Mutating a helical minibinder against Helicobacter RsfS

The target was the ribosomal silencing factor RsfS from Helicobacter. Its binding site spanned strands, neighboring loops and a helical stretch, with exposed aromatic side chains bordered by charged ones.

Target sequence: MQENRQEAIEVICQIIEDKKGEDIEIFNLKDTDYFVDFVVIATALIDRHAMALLEELKKQLKAKGESFFHIDEENPDWIVIDLGDIIVHLFTENQRKKFNLEEFLQKLLQEKERKDKNV

Starting binder, 86 residues: SEEEEELEIRIKSRRRFKSYLKESSRLYVEFINELKEELEEEGEEDEEELEELEELEEEFIEAILAMIKRAAEELERAERRRRRRR

Structure prediction before any mutation:
Amino acid sequence: MQENRQEAIEVICQIIEDKKGEDIEIFNLKDTDYFVDFVVIATALIDRHAMALLEELKKQLKAKGESFFHIDEENPDWIVIDLGDIIVHLFTENQRKKFNLEEFLQKLLQEKERKDKNV
Amino acid sequence: SEEEEELEIRIKSRRRFKSYLKESSRLYVEFINELKEELEEEGEEDEEELEELEELEEEFIEAILAMIKRAAEELERAERRRRRRR
Repeated sequence: MQENRQEAIEVICQIIEDKKGEDIEIFNLKDTDYFVDFVVIATALIDRHAMALLEELKKQLKAKGESFFHIDEENPDWIVIDLGDIIVHLFTENQRKKFNLEEFLQKLLQEKERKDKNV
Repeated sequence: SEEEEELEIRIKSRRRFKSYLKESSRLYVEFINELKEELEEEGEEDEEELEELEELEEEFIEAILAMIKRAAEELERAERRRRRRR
């Protein structure tokens, strides 16, 4: 069952890479207190590129049977895609650097490691 | 019917997405507070750095609240359609 989600993540990353999305980061948060199991973060060059990445993800993932629970695309400099157990964030570079979700998620992972060592 | 099933899925999905955004906001605030504490522990508090963290927190929360509002509006529209079909 988790193997199917790893395959979905690999497909997501391949789609983003093929369409020239950059700096793909994957966070496995399954053993943390976070609400979803996986987060994927990628950088788009400009607003139009972010929308193109989104459209390709929709096209190919729907063809593979993925359900899109919600998409927030109001502001193309930060698009949020909810696939259920996987959240995909598409940022322009400036927005990605500003919010620094990577460091936030890394701290969540570090806190889980500390709790495991103290048990 | 298929339309009723699709409507129920959309309502459930919007509620779930809102919950995700709310929990993420709570954890992000804790993350910013930890960064502020680390600056204080280093003994070199720069007012500009602290202000930047506060502004970052405000901008993050504002963006998340806007996403929650958009999801809530979609949920309200879906619930109105469900009531009309009753």

All structures and outcomes here were computed rather than measured, with each effect judged by comparing predicted interfaces.

The starting binder used two helices. On the first, R14, R16 and F17 met the target around H70 and D82, Y20 lay against the target's Y34 to V36 loop, and L27, Y28 and F31 gathered around target F104. The second helix covered target W78 and F99. Each candidate was made from the best design so far, called the parent sequence, and compared with it.

Candidate 1 combined E23I and F60I and ranked far worse. In the parent, E23 on the first helix rested against target F35, and F60 on the second touched target W78 and F99. The variant could not be placed reliably on the target. A smaller, branched isoleucine may have fitted poorly between those two rings, but either mutation could have been responsible.

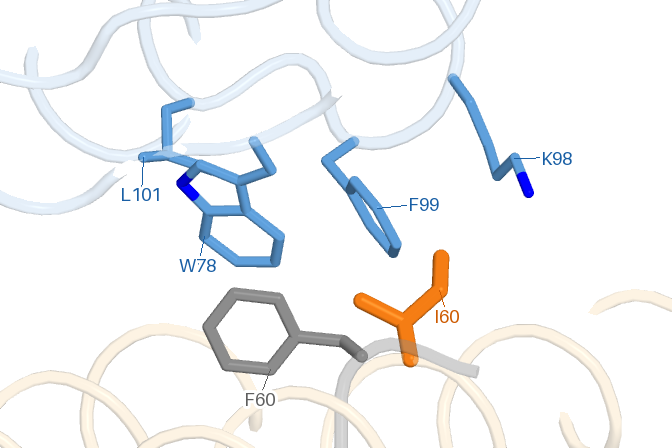
F60I beside target W78, F99 and L101, with the old side chain in gray, the new one in orange and target residues in blue. The close-ups each come from a single predicted structure, whose polar contacts are dashed; the text counts only contacts that most of the models share.

With R14I, E38Y, E59K and R70Q, candidate 2 was predicted to bind far more weakly. Binder R14 had hydrogen bonded to target H70 and the F69 backbone, while E38, E59 and R70 had formed salt bridges with target K107, K98 and D72, respectively. No dependable binding mode emerged. Removing three charge pairs, one by outright reversal, was a plausible cause.

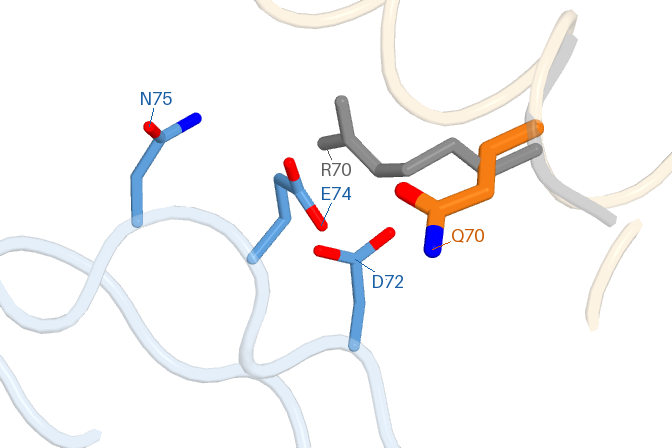
R70Q near target D72, E74 and N75.

Candidate 3 carried only R16M, and its predicted binding was much weaker. This first-helix arginine had paired with target D82 and lain against G84, hydrogen bonding to its backbone. Methionine is also long and flexible but offers neither a charge nor a hydrogen bond donor, which may explain why the modelled complex became uncertain.

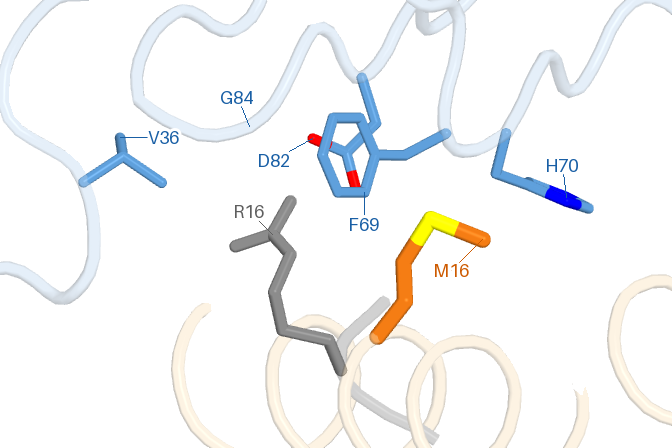
R16M with target F69, H70, D82 and G84.

A63I, in candidate 4, left the ranking about the same. Alanine on the second helix touched target W78, and isoleucine reached F99 as well. Elsewhere, binder R10, R16 and F17 gained packing, but R14 lost its contacts with target H70 and R16 lost its salt bridge to target D82. Gains and losses may have cancelled, and the parent sequence was kept.

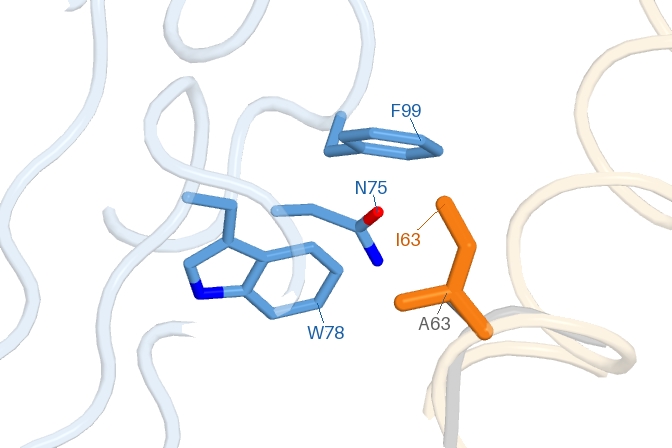
A63I with target N75, W78 and F99.

Candidate 5, E23W, ranked far lower. The glutamate had leaned on target F35, and with tryptophan there was no trustworthy placement to inspect. The large, rigid ring may have been hard to accommodate beside that loop, even with an aromatic neighbor on offer.

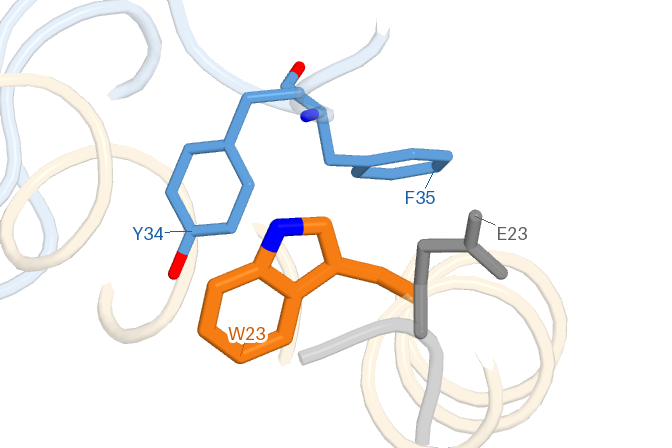
E23W next to target Y34 and F35.

Candidate 6 brought together Y28F, E59M, I64V and E74K, and predicted binding weakened sharply. Y28F removed the hydroxyl that had bonded to the backbone of target F99, and E59M removed the charge facing target K98. Binder I64 and E74 had only grazed target W78 and H70. The two lost polar interactions were the likelier suspects, though the variant's structure was too uncertain to tell.

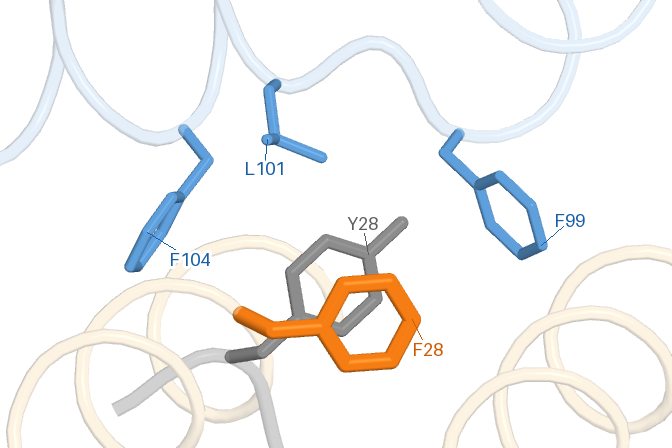
Y28F among target F99, L101 and F104.

Candidate 7 made the single mutation R14K and ranked higher. Lysine kept the hydrogen bonds to target H70 and the F69 backbone but no longer packed against H70, while farther along the first helix L27 picked up target L108. These small shifts did not clearly explain the gain. R14K became part of the parent sequence.

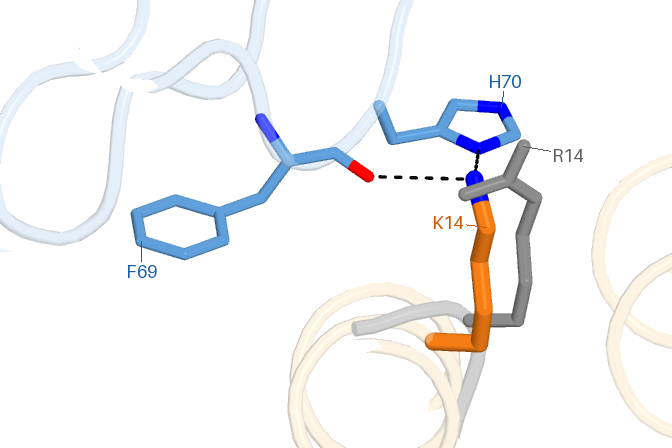
R14K beside target F69 and H70.

E23R and L35I together gave candidate 8 an essentially unchanged rank. Arginine lay against target F35 as glutamate had, suggesting that position 23 accepted a flexible polar side chain of either charge. Binder L35 had brushed target E103 and K107, whereas isoleucine made no lasting contact. The hydrogen bond from binder Y20 to target H89 also disappeared. Neither mutation was kept.

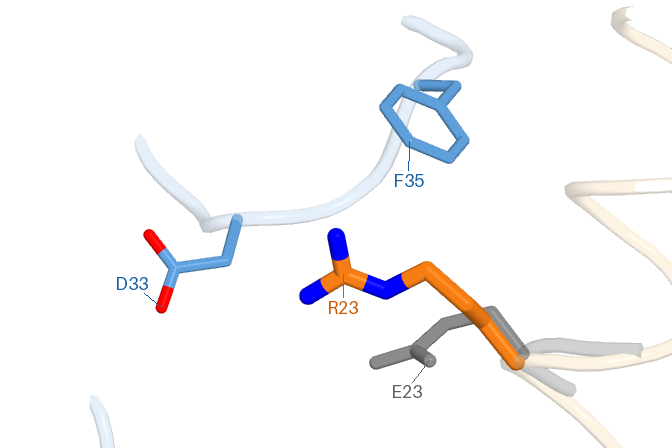
E23R near target D33 and F35.

Candidate 9, with L35V, E59K, F60I and E74D, was predicted to bind much more weakly. Binder L35 and E74 had been marginal contacts. E59K, however, put a positive charge where the parent paired with target K98, and F60I removed a ring that had touched target W78, F99 and L101. No reliable complex was obtained. Both mutations had appeared in earlier steep drops, but neither had been tested alone.

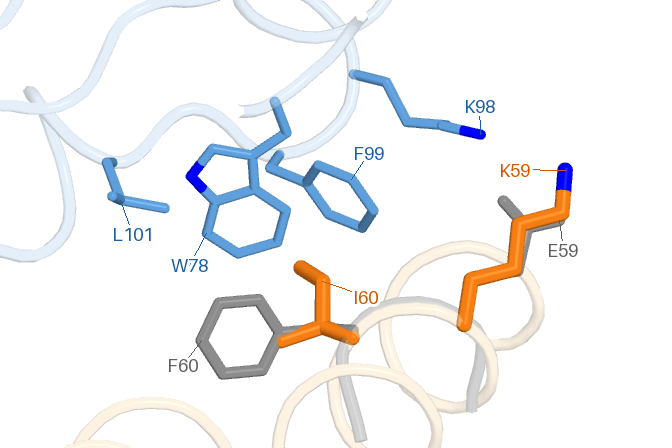
F60I and E59K with target W78, K98, F99 and L101.

Candidate 10 applied R16M to the parent sequence that now contained K14, and it ranked far worse. Arginine's links to target D82 and G84 were again removed, and the binder again had no clear placement. Since candidate 4 had lost the D82 salt bridge without a net penalty, the hydrogen bond to the G84 backbone may have been the more important part.

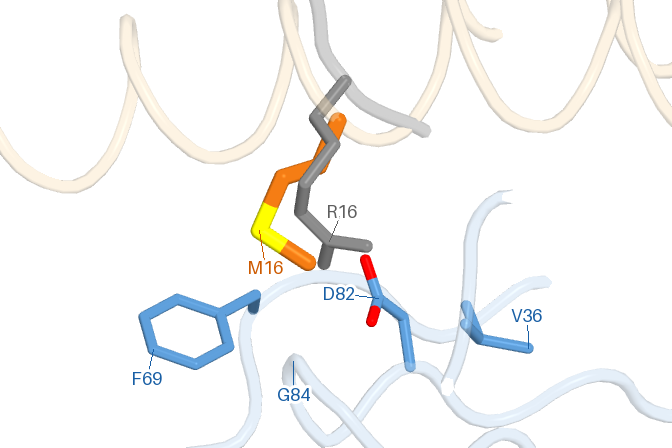
R16M with target V36, F69, D82 and G84.

Candidate 11 paired K12F with L35K and was predicted to bind more tightly. Both positions lay on the first helix at the margins of the interface. K12 had made no steady contact, but phenylalanine settled against target F69. Lysine at 35 turned a glancing contact into a salt bridge with target E103. Binder K14 also regained packing on target H70, while L27 lost target L108. Either the aromatic contact or the charge pair could have supplied the gain, and both mutations were carried forward.

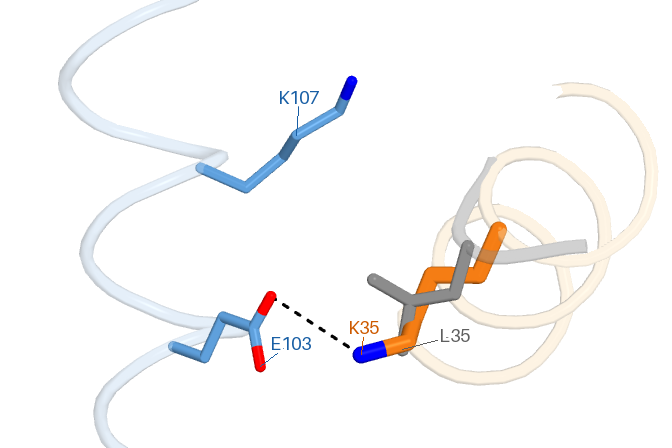
L35K beside target E103 and K107.

For candidate 12, L56F and A63S made no appreciable difference to the ranking. On the second helix, L56 had touched target K98 and F99, and phenylalanine kept only K98. Serine at 63 stayed against target W78, as alanine had. Extra packing by binder K35, F60 and I64 may have offset the lost contact. The parent sequence stayed as it was.

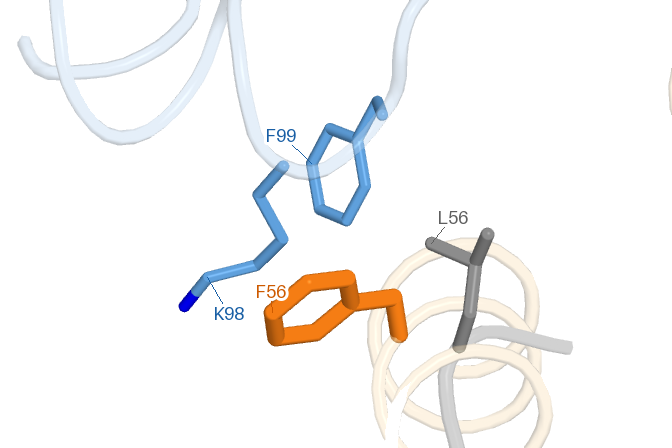
L56F next to target K98 and F99.

Candidate 13 contained S13G, Y20G, S24L and E59D, and its predicted binding was stronger. S24 had hydrogen bonded to target Y34, whereas leucine packed against both Y34 and F104, a good setting for a nonpolar side chain. D59 preserved the salt bridge to target K98 and the packing on K98 and F99, and binder A71 gained a contact with target H70.

The glycines gave up a good deal. Y20 had hydrogen bonded to target Y34 and H89 and packed against Y34, F35, V36 and I87, yet G20 only skimmed F35. G13 largely let go of target F69, and binder K14 lost its bond to that residue's backbone. Leucine's packing may have outweighed these losses, but no mutation was isolated and the contacts did not fully explain the result. All four entered the parent sequence.

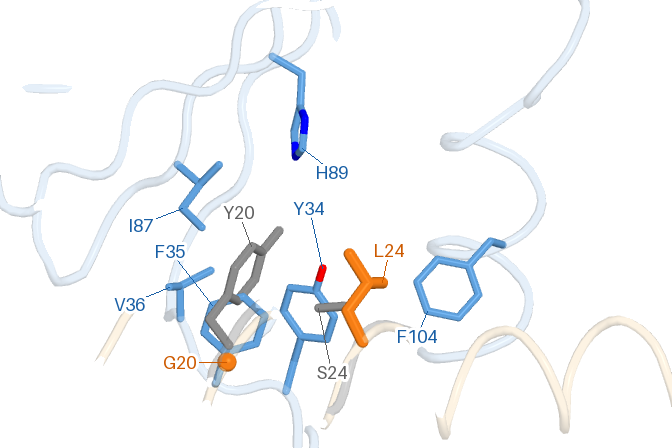
Y20G and S24L with target Y34, F35, V36, I87, H89 and F104.

Candidate 14, A72Q, ranked about level with the parent. Neither side chain at this second-helix position held a contact with the target, which fitted the lack of effect. It was not retained.

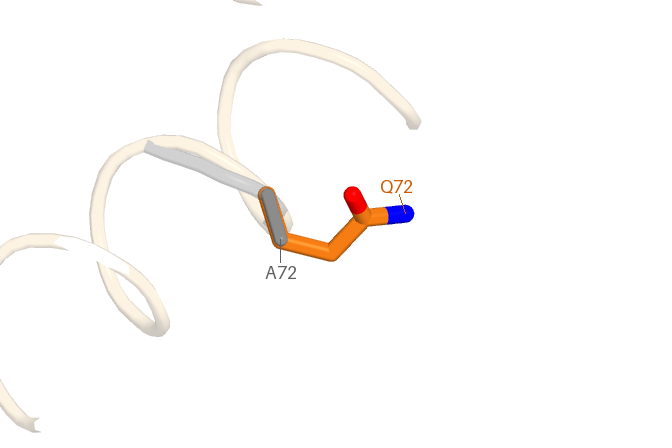
A72Q, with no target residue close enough to be drawn.

With F31H, candidate 15 showed little change in predicted binding. Histidine packed against target E103, F104 and K107 just as phenylalanine had, and binder Y28 added a contact with target L101. A more polar ring apparently served as well on this partly charged patch. The parent kept F31.

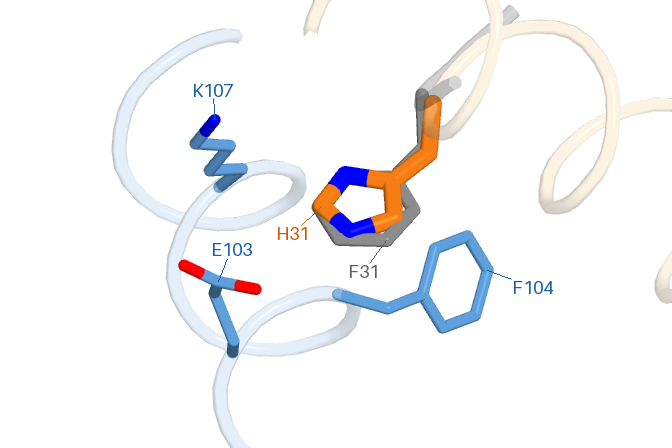
F31H among target E103, F104 and K107.

Candidate 16 introduced A71V and ranked much like the parent. Both residues touched target H70 from the second helix, so the added bulk found no new partner. Alanine stayed.

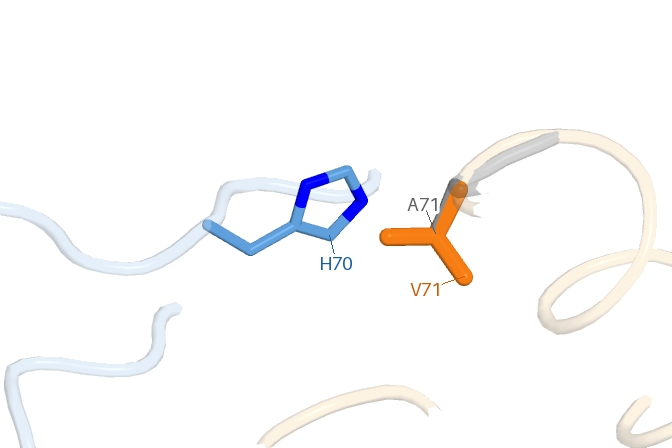
A71V beside target H70.

The best design overall was candidate 13, which carried K12F, S13G, R14K, Y20G, S24L, L35K and E59D. It ranked far higher than the starting binder, and its interface was predicted with confidence.

Final sequence: SEEEEELEIRIFGKRRFKSGLKELSRLYVEFINEKKEELEEEGEEDEEELEELEELEEDFIEAILAMIKRAAEELERAERRRRRRR

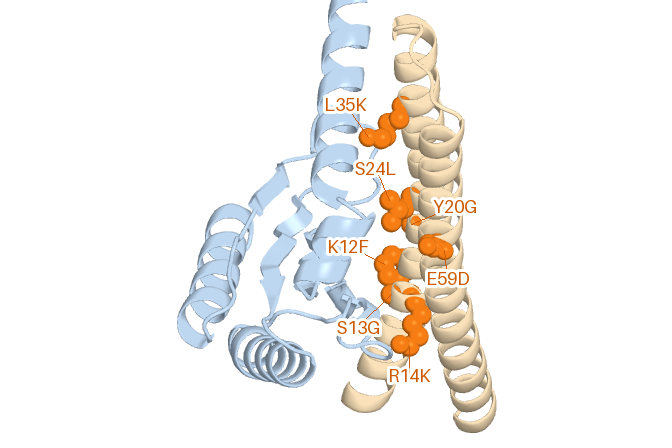
The whole final complex, with the target in pale blue, the binder in pale orange and side chains that differ from the start as orange spheres.

Taken together, the predictions favored nonpolar cover for the target's exposed rings. On the first helix, F12 met target F69, F17 met H70 and V80, and L24, L27, Y28 and F31 surrounded target F104, with L24 also reaching Y34. On the second, F60, A63, I64 and M67 covered target W78, while L56 and F60 met target F99. Around this core they favored matched polar groups: arginine at 16 by the backbone of target G84, lysine over arginine at 14, and K35, E38, an acid at 59 and R70 opposite target E103, K107, K98 and D72, respectively.

The predictions tolerated histidine at binder position 31, modest changes at 56, 63, 71 and 72, and even the loss of Y20 alongside other mutations. They most clearly disfavored methionine at 16 and tryptophan at 23. On the weaker evidence of combined mutations, they also argued against removing the acid at 59, replacing the ring at 60 with isoleucine, or stripping several polar contacts at once.